Engineer: The target is the rRNA maturation RNase YbeY from Mycoplasmatota: MTKKNDIEINIVNNVNANLIFSDEIYLITSIFKDFFNIKNKLVIDFIIESPDEIHRLNKEYRNVDKTTDVLSFGLDALDIYKNLDILPLGEIYLNYEQVKIQSREYNHSLKREFCYLYLHSLLHLYGYDHILEEEANEMNAIAKEIMTLAKIERN

The starting design is a 67-residue minibinder: MDKREKLLEQLETAKKEFKKRRKILRKIDKKGFKTKSDKEFRRFILKKLRYIREAFEEILEELEDVQ

Computed backbone of the complex, before any changes:
């Protein structure tokens, strides 16, 4: 018996973006899964969204009255799922307009910026946090390694 | 912490997670739909409630096996 498709990503394109890099998103998620030795099937909802709708969600559910480049909604305690066949990581909302702005600002390709923000959100959902400098440094190092393995160029 | 104690802690965690999502769901239902994103967010909350229930059931089964 052969198991297939150990990753489920529900990609929702609410802004009709022409470039959503779905093959690269699946590749990054696969490398992420292997890097952390995750045995469960990963389940992720990935929503490409407008600045206004991200602002609304951020204000309504986070009490933050501004838009952002990514907004994620995870599960607070992933350890309760360790005996399930699946590991639900939650939702990643990506601000497509902001990705375009940041790719130009940082002199990165659109693909590189899009995929980096997605990967950064995965790491956050898995339990990494930016508040502590040491954890942020580890998170950034892991993100760089995974992007390198995915062969996604800076420019 | 022994295996039984860890499983009991996980059950309490699952209960807490379920209550948290139910509160969010009630907030959404009271507000009503304003945008397509509101409808989608509600579906994601329902999906989380289903996964938490499944996790709870698996923890209970494992707890019975430890006994």

Where do they meet?

Analyst: The binder uses two helices, joined by a loop around positions 34 and 35. Helix 1 runs past target Ile80, Asp76, Tyr61 and Glu60. Helix 2 sets Phe41 against target Leu57, Tyr61 and Phe73, Phe44 against target Ile47, and Ala55 against target Ile80, Tyr81 and Leu84. These structures, and every gain, loss or tie, are computed rather than measured.

Engineer: The first round mutates binder alanine 14 to aspartate, glutamate 17 to glutamine and glutamate 40 to aspartate. Does that leave binding intact?

Analyst: No, it impairs predicted binding. Binder Asp14 and Gln17 gain hydrogen bonds to target Tyr81, but the shorter Asp40 loses its bond to target Asn14. That loss, or putting a charge near target Ile80, may outweigh the gains. The starting design stays the parent, which only an improvement replaces.

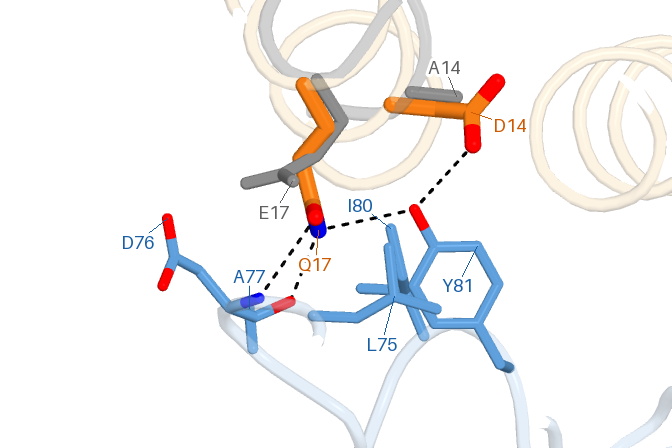
Glutamate 17 to glutamine and alanine 14 to aspartate near target Asp76, Ile80 and Tyr81, with old side chains gray, new ones orange and target residues blue. Here and below, any dashes link polar atoms that lie close in one sampled model; the description keeps to bonds found in a majority of the models.

Engineer: Is it neutral to change threonine 13 to methionine, threonine 35 to arginine, glutamate 40 to threonine and phenylalanine 44 to arginine?

Analyst: No, it's predicted to be very detrimental. Binder Arg44 keeps phenylalanine's neighbours but brings charge against hydrophobic target Ile47, plausibly a poor match. In the loop, Arg35 pairs with target Glu53 while approaching the positive target Arg56. Binder Thr40 loses the bond to target Asn14.

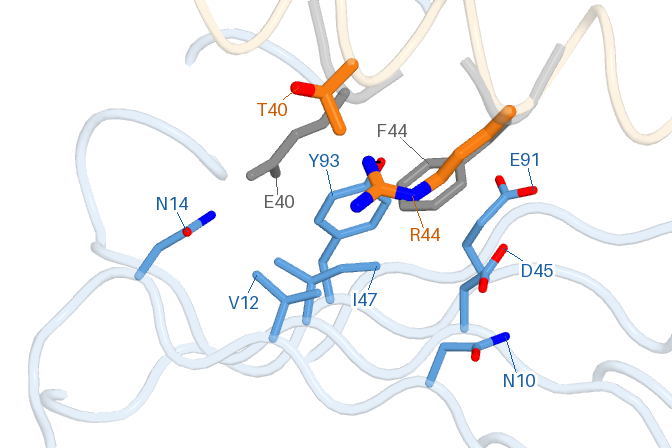
Phenylalanine 44 to arginine and glutamate 40 to threonine, with target Asn14, Asp45, Ile47 and Glu91.

Engineer: Could arginine 21 to histidine, isoleucine 28 to glutamate, lysine 31 to histidine and lysine 36 to asparagine boost affinity?

Analyst: No, predicted affinity falls. Binder His21 and His31 give up salt bridges to target Asp76 and Glu60, respectively. Binder Glu28 gains one with target Arg56, apparently without making up the difference.

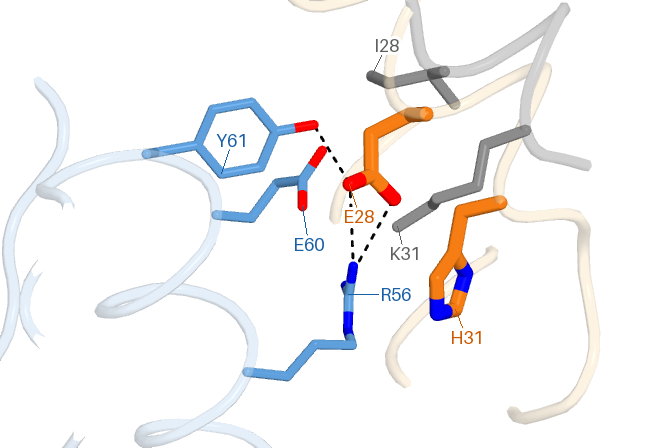
Isoleucine 28 to glutamate and lysine 31 to histidine, with target Arg56, Glu60 and Tyr61.

Engineer: Any binding penalty from glutamine 10 to glutamate, lysine 48 to glutamate, glutamate 54 to arginine and alanine 55 to threonine?

Analyst: Yes, a large predicted penalty, and the binder sits differently. Its Lys48 bonds to the backbone of target Phe73 and pairs with target Glu91; glutamate does neither and may be repelled. Binder Thr55 loses alanine's hydrophobic contacts, while Arg54 trades target Leu84 for Asp76.

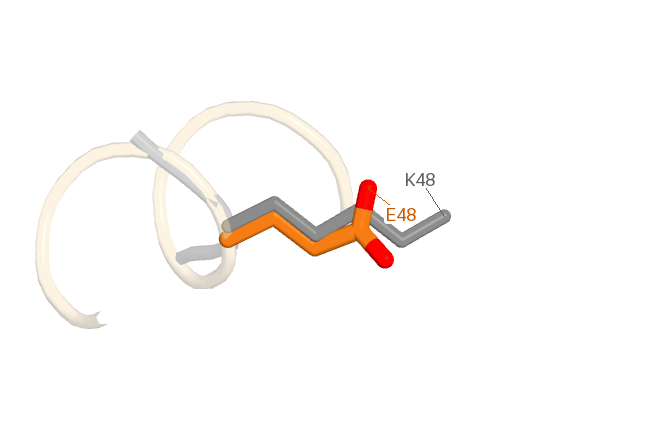
Lysine 48 to glutamate, with the old binder laid onto the new pose.

Engineer: What follows from threonine 13 to serine, isoleucine 24 to valine, isoleucine 52 to methionine and glutamate 58 to asparagine?

Analyst: Decline, by prediction. Binder Ser13 only grazes target Ile80, where threonine rests against it, and Val24 loses a faint contact with target Tyr61. Binder Asn58 still meets target Leu84. These small contact changes offer no clear explanation.

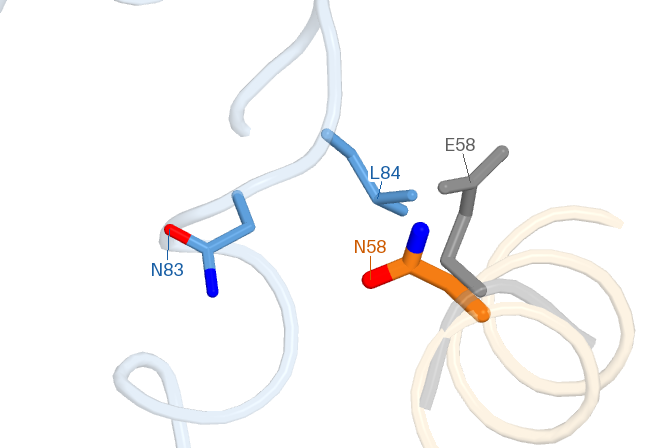
Glutamate 58 to asparagine beside target Asn83 and Leu84.

Engineer: Does binding survive glutamine 10 to leucine, threonine 13 to alanine and glutamate 58 to asparagine?

Analyst: Yes, and it's predicted to improve, so all three enter the parent. Binder Leu10 lies against target Asp79 and Lys82, which glutamine hardly reaches. Binder Ala13 and Asn58 touch the target only lightly, so leucine's nonpolar packing is a plausible cause, though it isn't tested alone.

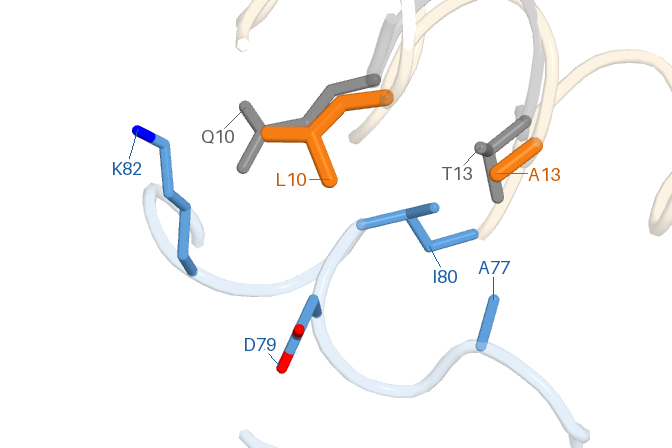
Glutamine 10 to leucine and threonine 13 to alanine, with target Ala77, Asp79, Ile80 and Lys82.

Engineer: Are lysine 36 to asparagine, aspartate 38 to histidine and lysine 47 to histidine neutral together?

Analyst: No, they're computed to be detrimental. In this parent, binder Asp38 pairs with target Arg56, and binder Lys47 with target Asp45. Histidine, mostly uncharged, keeps neither salt bridge, which probably matters more than losing binder Lys36's glancing contact.

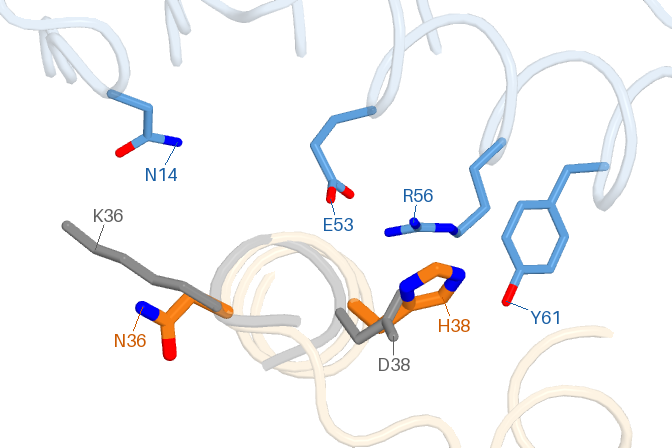
Aspartate 38 to histidine and lysine 36 to asparagine, with target Asn14 and Arg56.

Engineer: Could lysine 16 to arginine, lysine 34 to leucine, lysine 36 to glycine and serine 37 to arginine strengthen binding?

Analyst: Yes, stronger binding is predicted, and all four carry forward. Binder Ser37 offers a hydrogen bond to target Glu49. The longer, positive arginine makes a salt bridge there, lies along target Glu53 and bonds to the backbone of target Asn14. The other new residues have no lasting target contact, so Arg37 is the likeliest contributor, although the round doesn't isolate it.

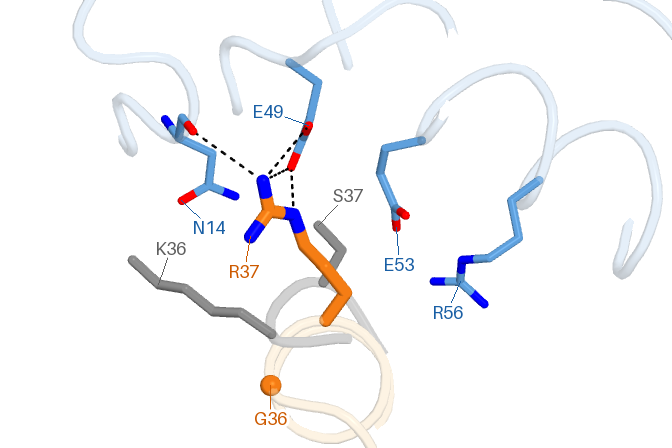
Serine 37 to arginine and lysine 36 to glycine, with target Asn14, Glu49 and Glu53.

Engineer: Any penalty from phenylalanine 18 to tyrosine, arginine 22 to glutamate, glutamate 40 to glutamine and glutamate 61 to glutamine?

Analyst: Essentially none predicted, and no bonus either, so the parent stands. Binder Gln40 keeps the hydrogen bond to target Asn14 without a negative charge near target Glu49, suggesting that reach matters more than charge here. The other positions don't engage the target.

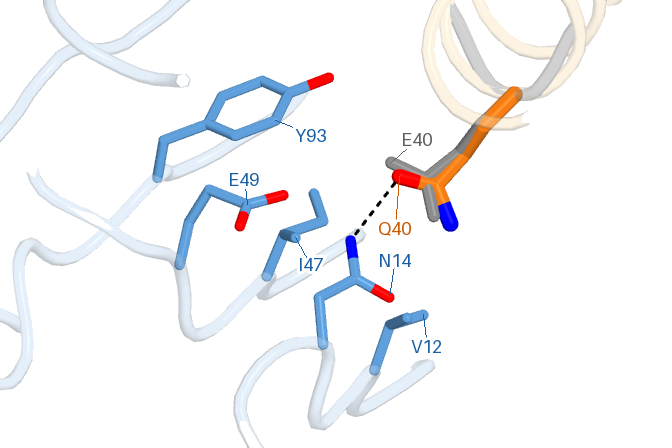
Glutamate 40 to glutamine near target Asn14 and Glu49.

Engineer: How would you sum up arginine 21 to aspartate, lysine 31 to asparagine, aspartate 38 to glutamate and lysine 48 to glycine?

Analyst: A steep predicted decline. The variant can't be placed reliably, so its contacts are unknown. It removes the binder lysines that pair with target Glu60 and Glu91, and the arginine that bonds to target Gly74. Glycine may also destabilize helix 2.

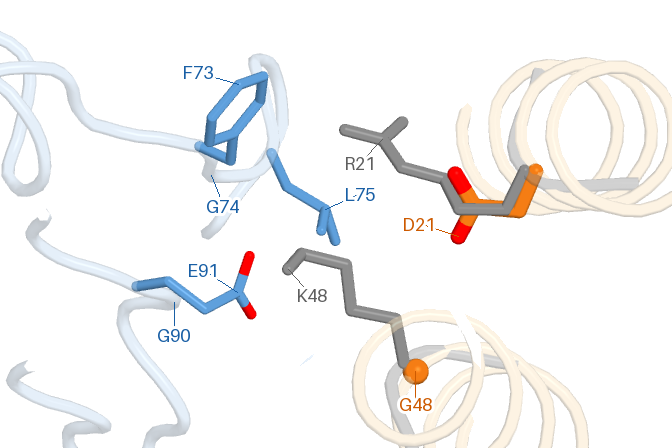
Lysine 48 to glycine and arginine 21 to aspartate, laid onto the parent's pose near target Phe73, Gly74 and Glu91.

Engineer: Do phenylalanine 41 to tryptophan, tyrosine 51 to methionine and glutamate 62 to tryptophan leave binding intact?

Analyst: No, they severely impair modelled binding. Binder Trp41 bonds to target Tyr61 and reaches target Tyr93 but leaves Leu57, perhaps because the larger ring fits differently. Binder Met51 loses target Tyr81, and Trp62 replaces a hydrogen bond to target Asn83 with simple packing.

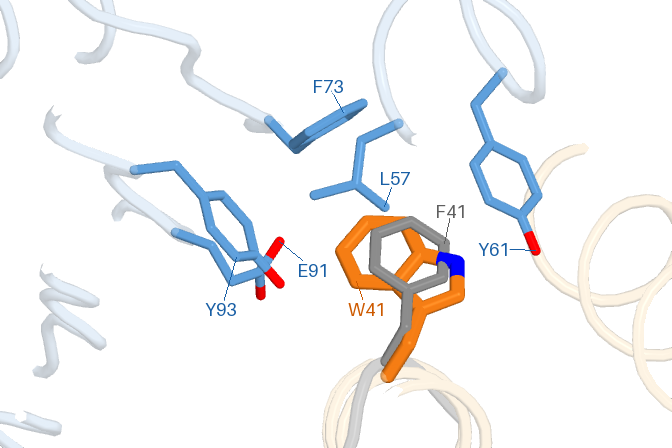
Phenylalanine 41 to tryptophan among target Leu57, Tyr61, Phe73 and Tyr93.

Engineer: Is it neutral to combine arginine 37 to lysine, glutamate 40 to arginine, alanine 55 to serine and glutamate 62 to leucine?

Analyst: No, it's predicted to be strongly detrimental. Binder Lys37 and Arg40 both pair with target Glu49, but neither holds target Asn14. Binder Leu62 can't bond to target Asn83 through its side chain. Binder Ser55 bonds to the backbone of target Ile80 but loses Tyr81 and Leu84, a patch that may prefer a nonpolar partner.

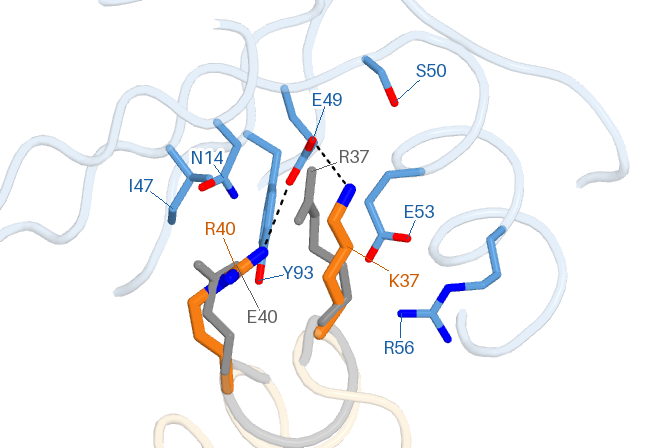
Arginine 37 to lysine and glutamate 40 to arginine, with target Asn14, Glu49 and Glu53.

Engineer: Could glutamate 40 to aspartate, isoleucine 52 to methionine and asparagine 58 to glutamine raise affinity?

Analyst: No, it's expected to drop. Binder Asp40 again seems too short for target Asn14, and binder Arg37 loses its backbone bond there too. Binder Met52 keeps target Leu75 but lets go of Ile80. Closer contact between binder Gln58 and target Asn83 and Leu84 apparently doesn't compensate.

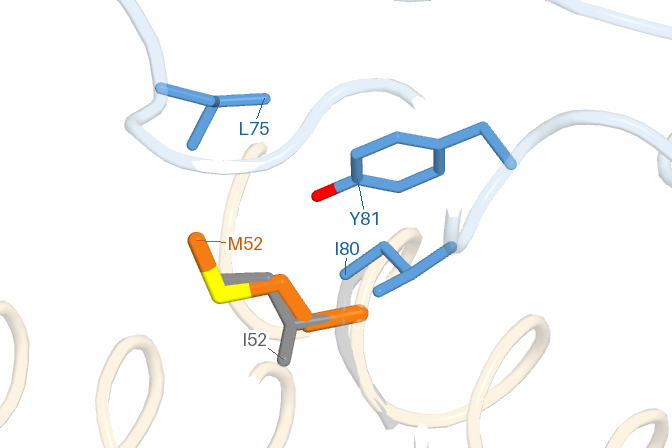
Isoleucine 52 to methionine near target Leu75, Ile80 and Tyr81.

Engineer: Any cost to binding from isoleucine 24 to alanine, arginine 37 to glutamine and glutamate 54 to glutamine?

Analyst: Yes, a predicted penalty. Binder Gln37 still touches target Glu53 but loses the links to Glu49 and Asn14, while the small Ala24 no longer reaches target Tyr61. Either loss could matter. Binder Gln54 stays against target Leu84.

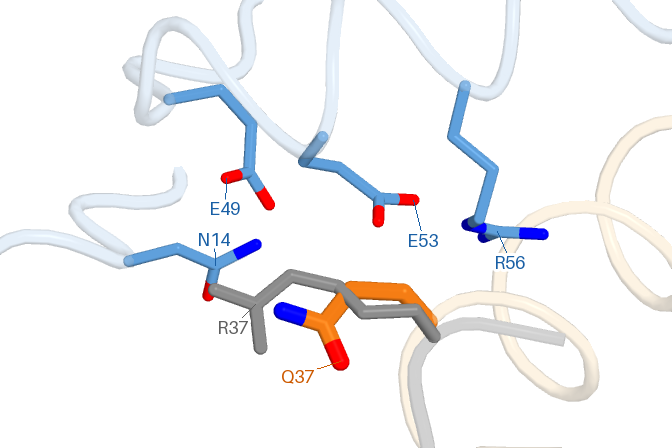
Arginine 37 to glutamine near target Asn14, Glu49 and Glu53.

Engineer: What's the short verdict on alanine 14 to methionine, lysine 31 to arginine and glutamate 54 to tryptophan?

Analyst: A large computed decline, which the contacts explain poorly. Binder Met14 and Arg31 keep their partners, and Trp54 extends from target Leu84 to Asp85 and Ile86. Added bulk may shift helix 1, since binder Leu10 loses target Asp79 and binder Glu17 loses target Ala77.

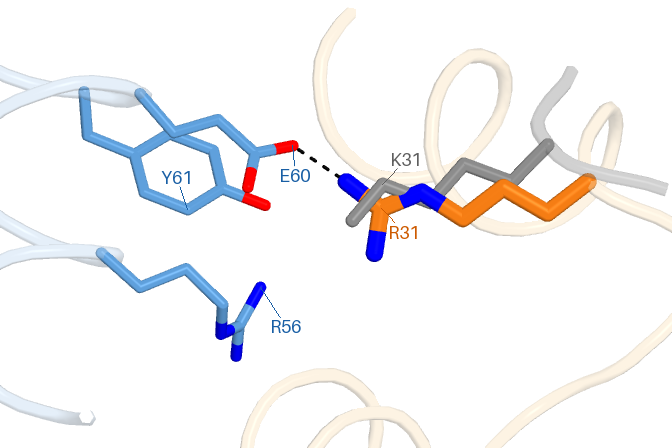
Lysine 31 to arginine beside target Arg56, Glu60 and Tyr61.

Engineer: Is binding preserved with leucine 10 to phenylalanine, phenylalanine 41 to leucine and asparagine 58 to histidine?

Analyst: No, predicted binding is much weaker. Binder Leu41 retains target Tyr61 but loses Leu57 and Phe73, so it probably underfills that hydrophobic site. Binder Phe10 also loses target Lys82, while His58 settles against target Leu84.

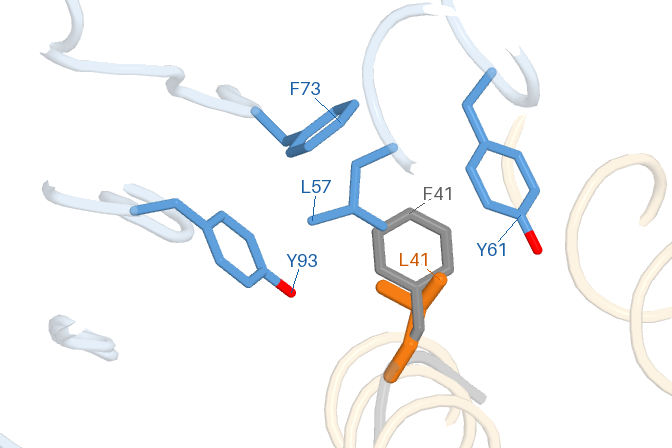
Phenylalanine 41 to leucine among target Leu57, Tyr61 and Phe73.

Engineer: Are arginine 21 to glutamate, lysine 27 to arginine, phenylalanine 41 to methionine and tyrosine 51 to asparagine neutral together?

Analyst: Yes, about neutral in the prediction, and the parent stays. The flexible binder Met41 covers target Tyr61, Phe73 and Tyr93, and Asn51 still meets target Tyr81 and Pro88. Binder positions 21 and 27 lose their bonds to the backbone of target Gly74 and Glu60, so those appear dispensable in this combination, perhaps offset by a new salt bridge from binder Glu62 to target Lys82.

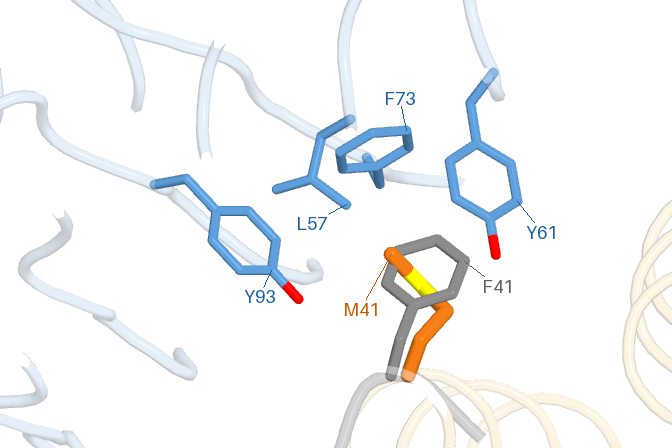
Phenylalanine 41 to methionine among target Leu57, Tyr61, Phe73 and Tyr93.

Engineer: Any penalty from lysine 31 to serine, phenylalanine 41 to methionine and tyrosine 51 to phenylalanine?

Analyst: Yes, one is predicted. Binder Phe51 keeps tyrosine's contacts, but Ser31 loses the salt bridge to target Glu60, and here Met41 reaches only target Tyr61. Methionine's fit seems to depend on the accompanying mutations.

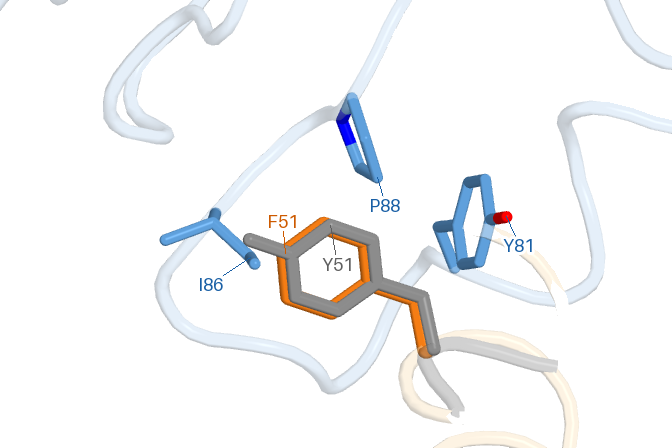
Tyrosine 51 to phenylalanine against target Tyr81, Ile86 and Pro88.

Engineer: Which design comes out best overall?

Analyst: The parent from round eight, which has a confidently modelled interface and better predicted binding than the start. It carries Leu10, Ala13 and Asn58 from round six, plus Arg16, Leu34, Gly36 and Arg37: MDKREKLLELLEAAKREFKKRRKILRKIDKKGFLTGRDKEFRRFILKKLRYIREAFENILEELEDVQ

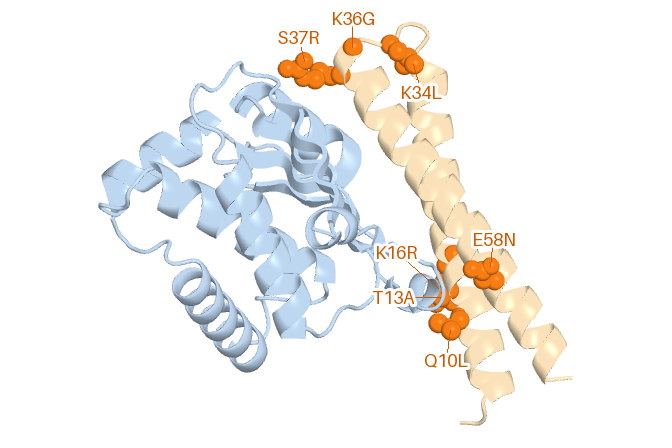
The final complex, with the target pale blue, the binder pale orange and side chains that differ from the start as orange spheres.

Engineer: What does this target want from a binder?

Analyst: The mutations come in groups, so individual preferences are inferred. The predictions favor a hydrophobic face on helix 2: Phe41 against target Leu57, Tyr61 and Phe73, Phe44 over target Ile47, and Ile52 and a small Ala55 by target Ile80. On helix 1, they favor Leu10 beside target Asp79 and Lys82, and Ile24 against target Tyr61.

Around that face, they favor matched charges: binder Arg37, Lys48, Lys47, Lys31 and Asp38 facing target Glu49, Glu91, Asp45, Glu60 and Arg56, respectively. Binder position 40 suits glutamate or glutamine, which reach target Asn14, while positions 21, 27 and 51 can tolerate change in some settings.

They disfavor combinations that remove binder Lys48 or Arg37, shorten position 40, put charge at 44, make 55 polar, or add bulk at 14 and 54. At binder position 41, tryptophan and leucine accompany large predicted losses and methionine is inconsistent, so phenylalanine remains the best-supported choice.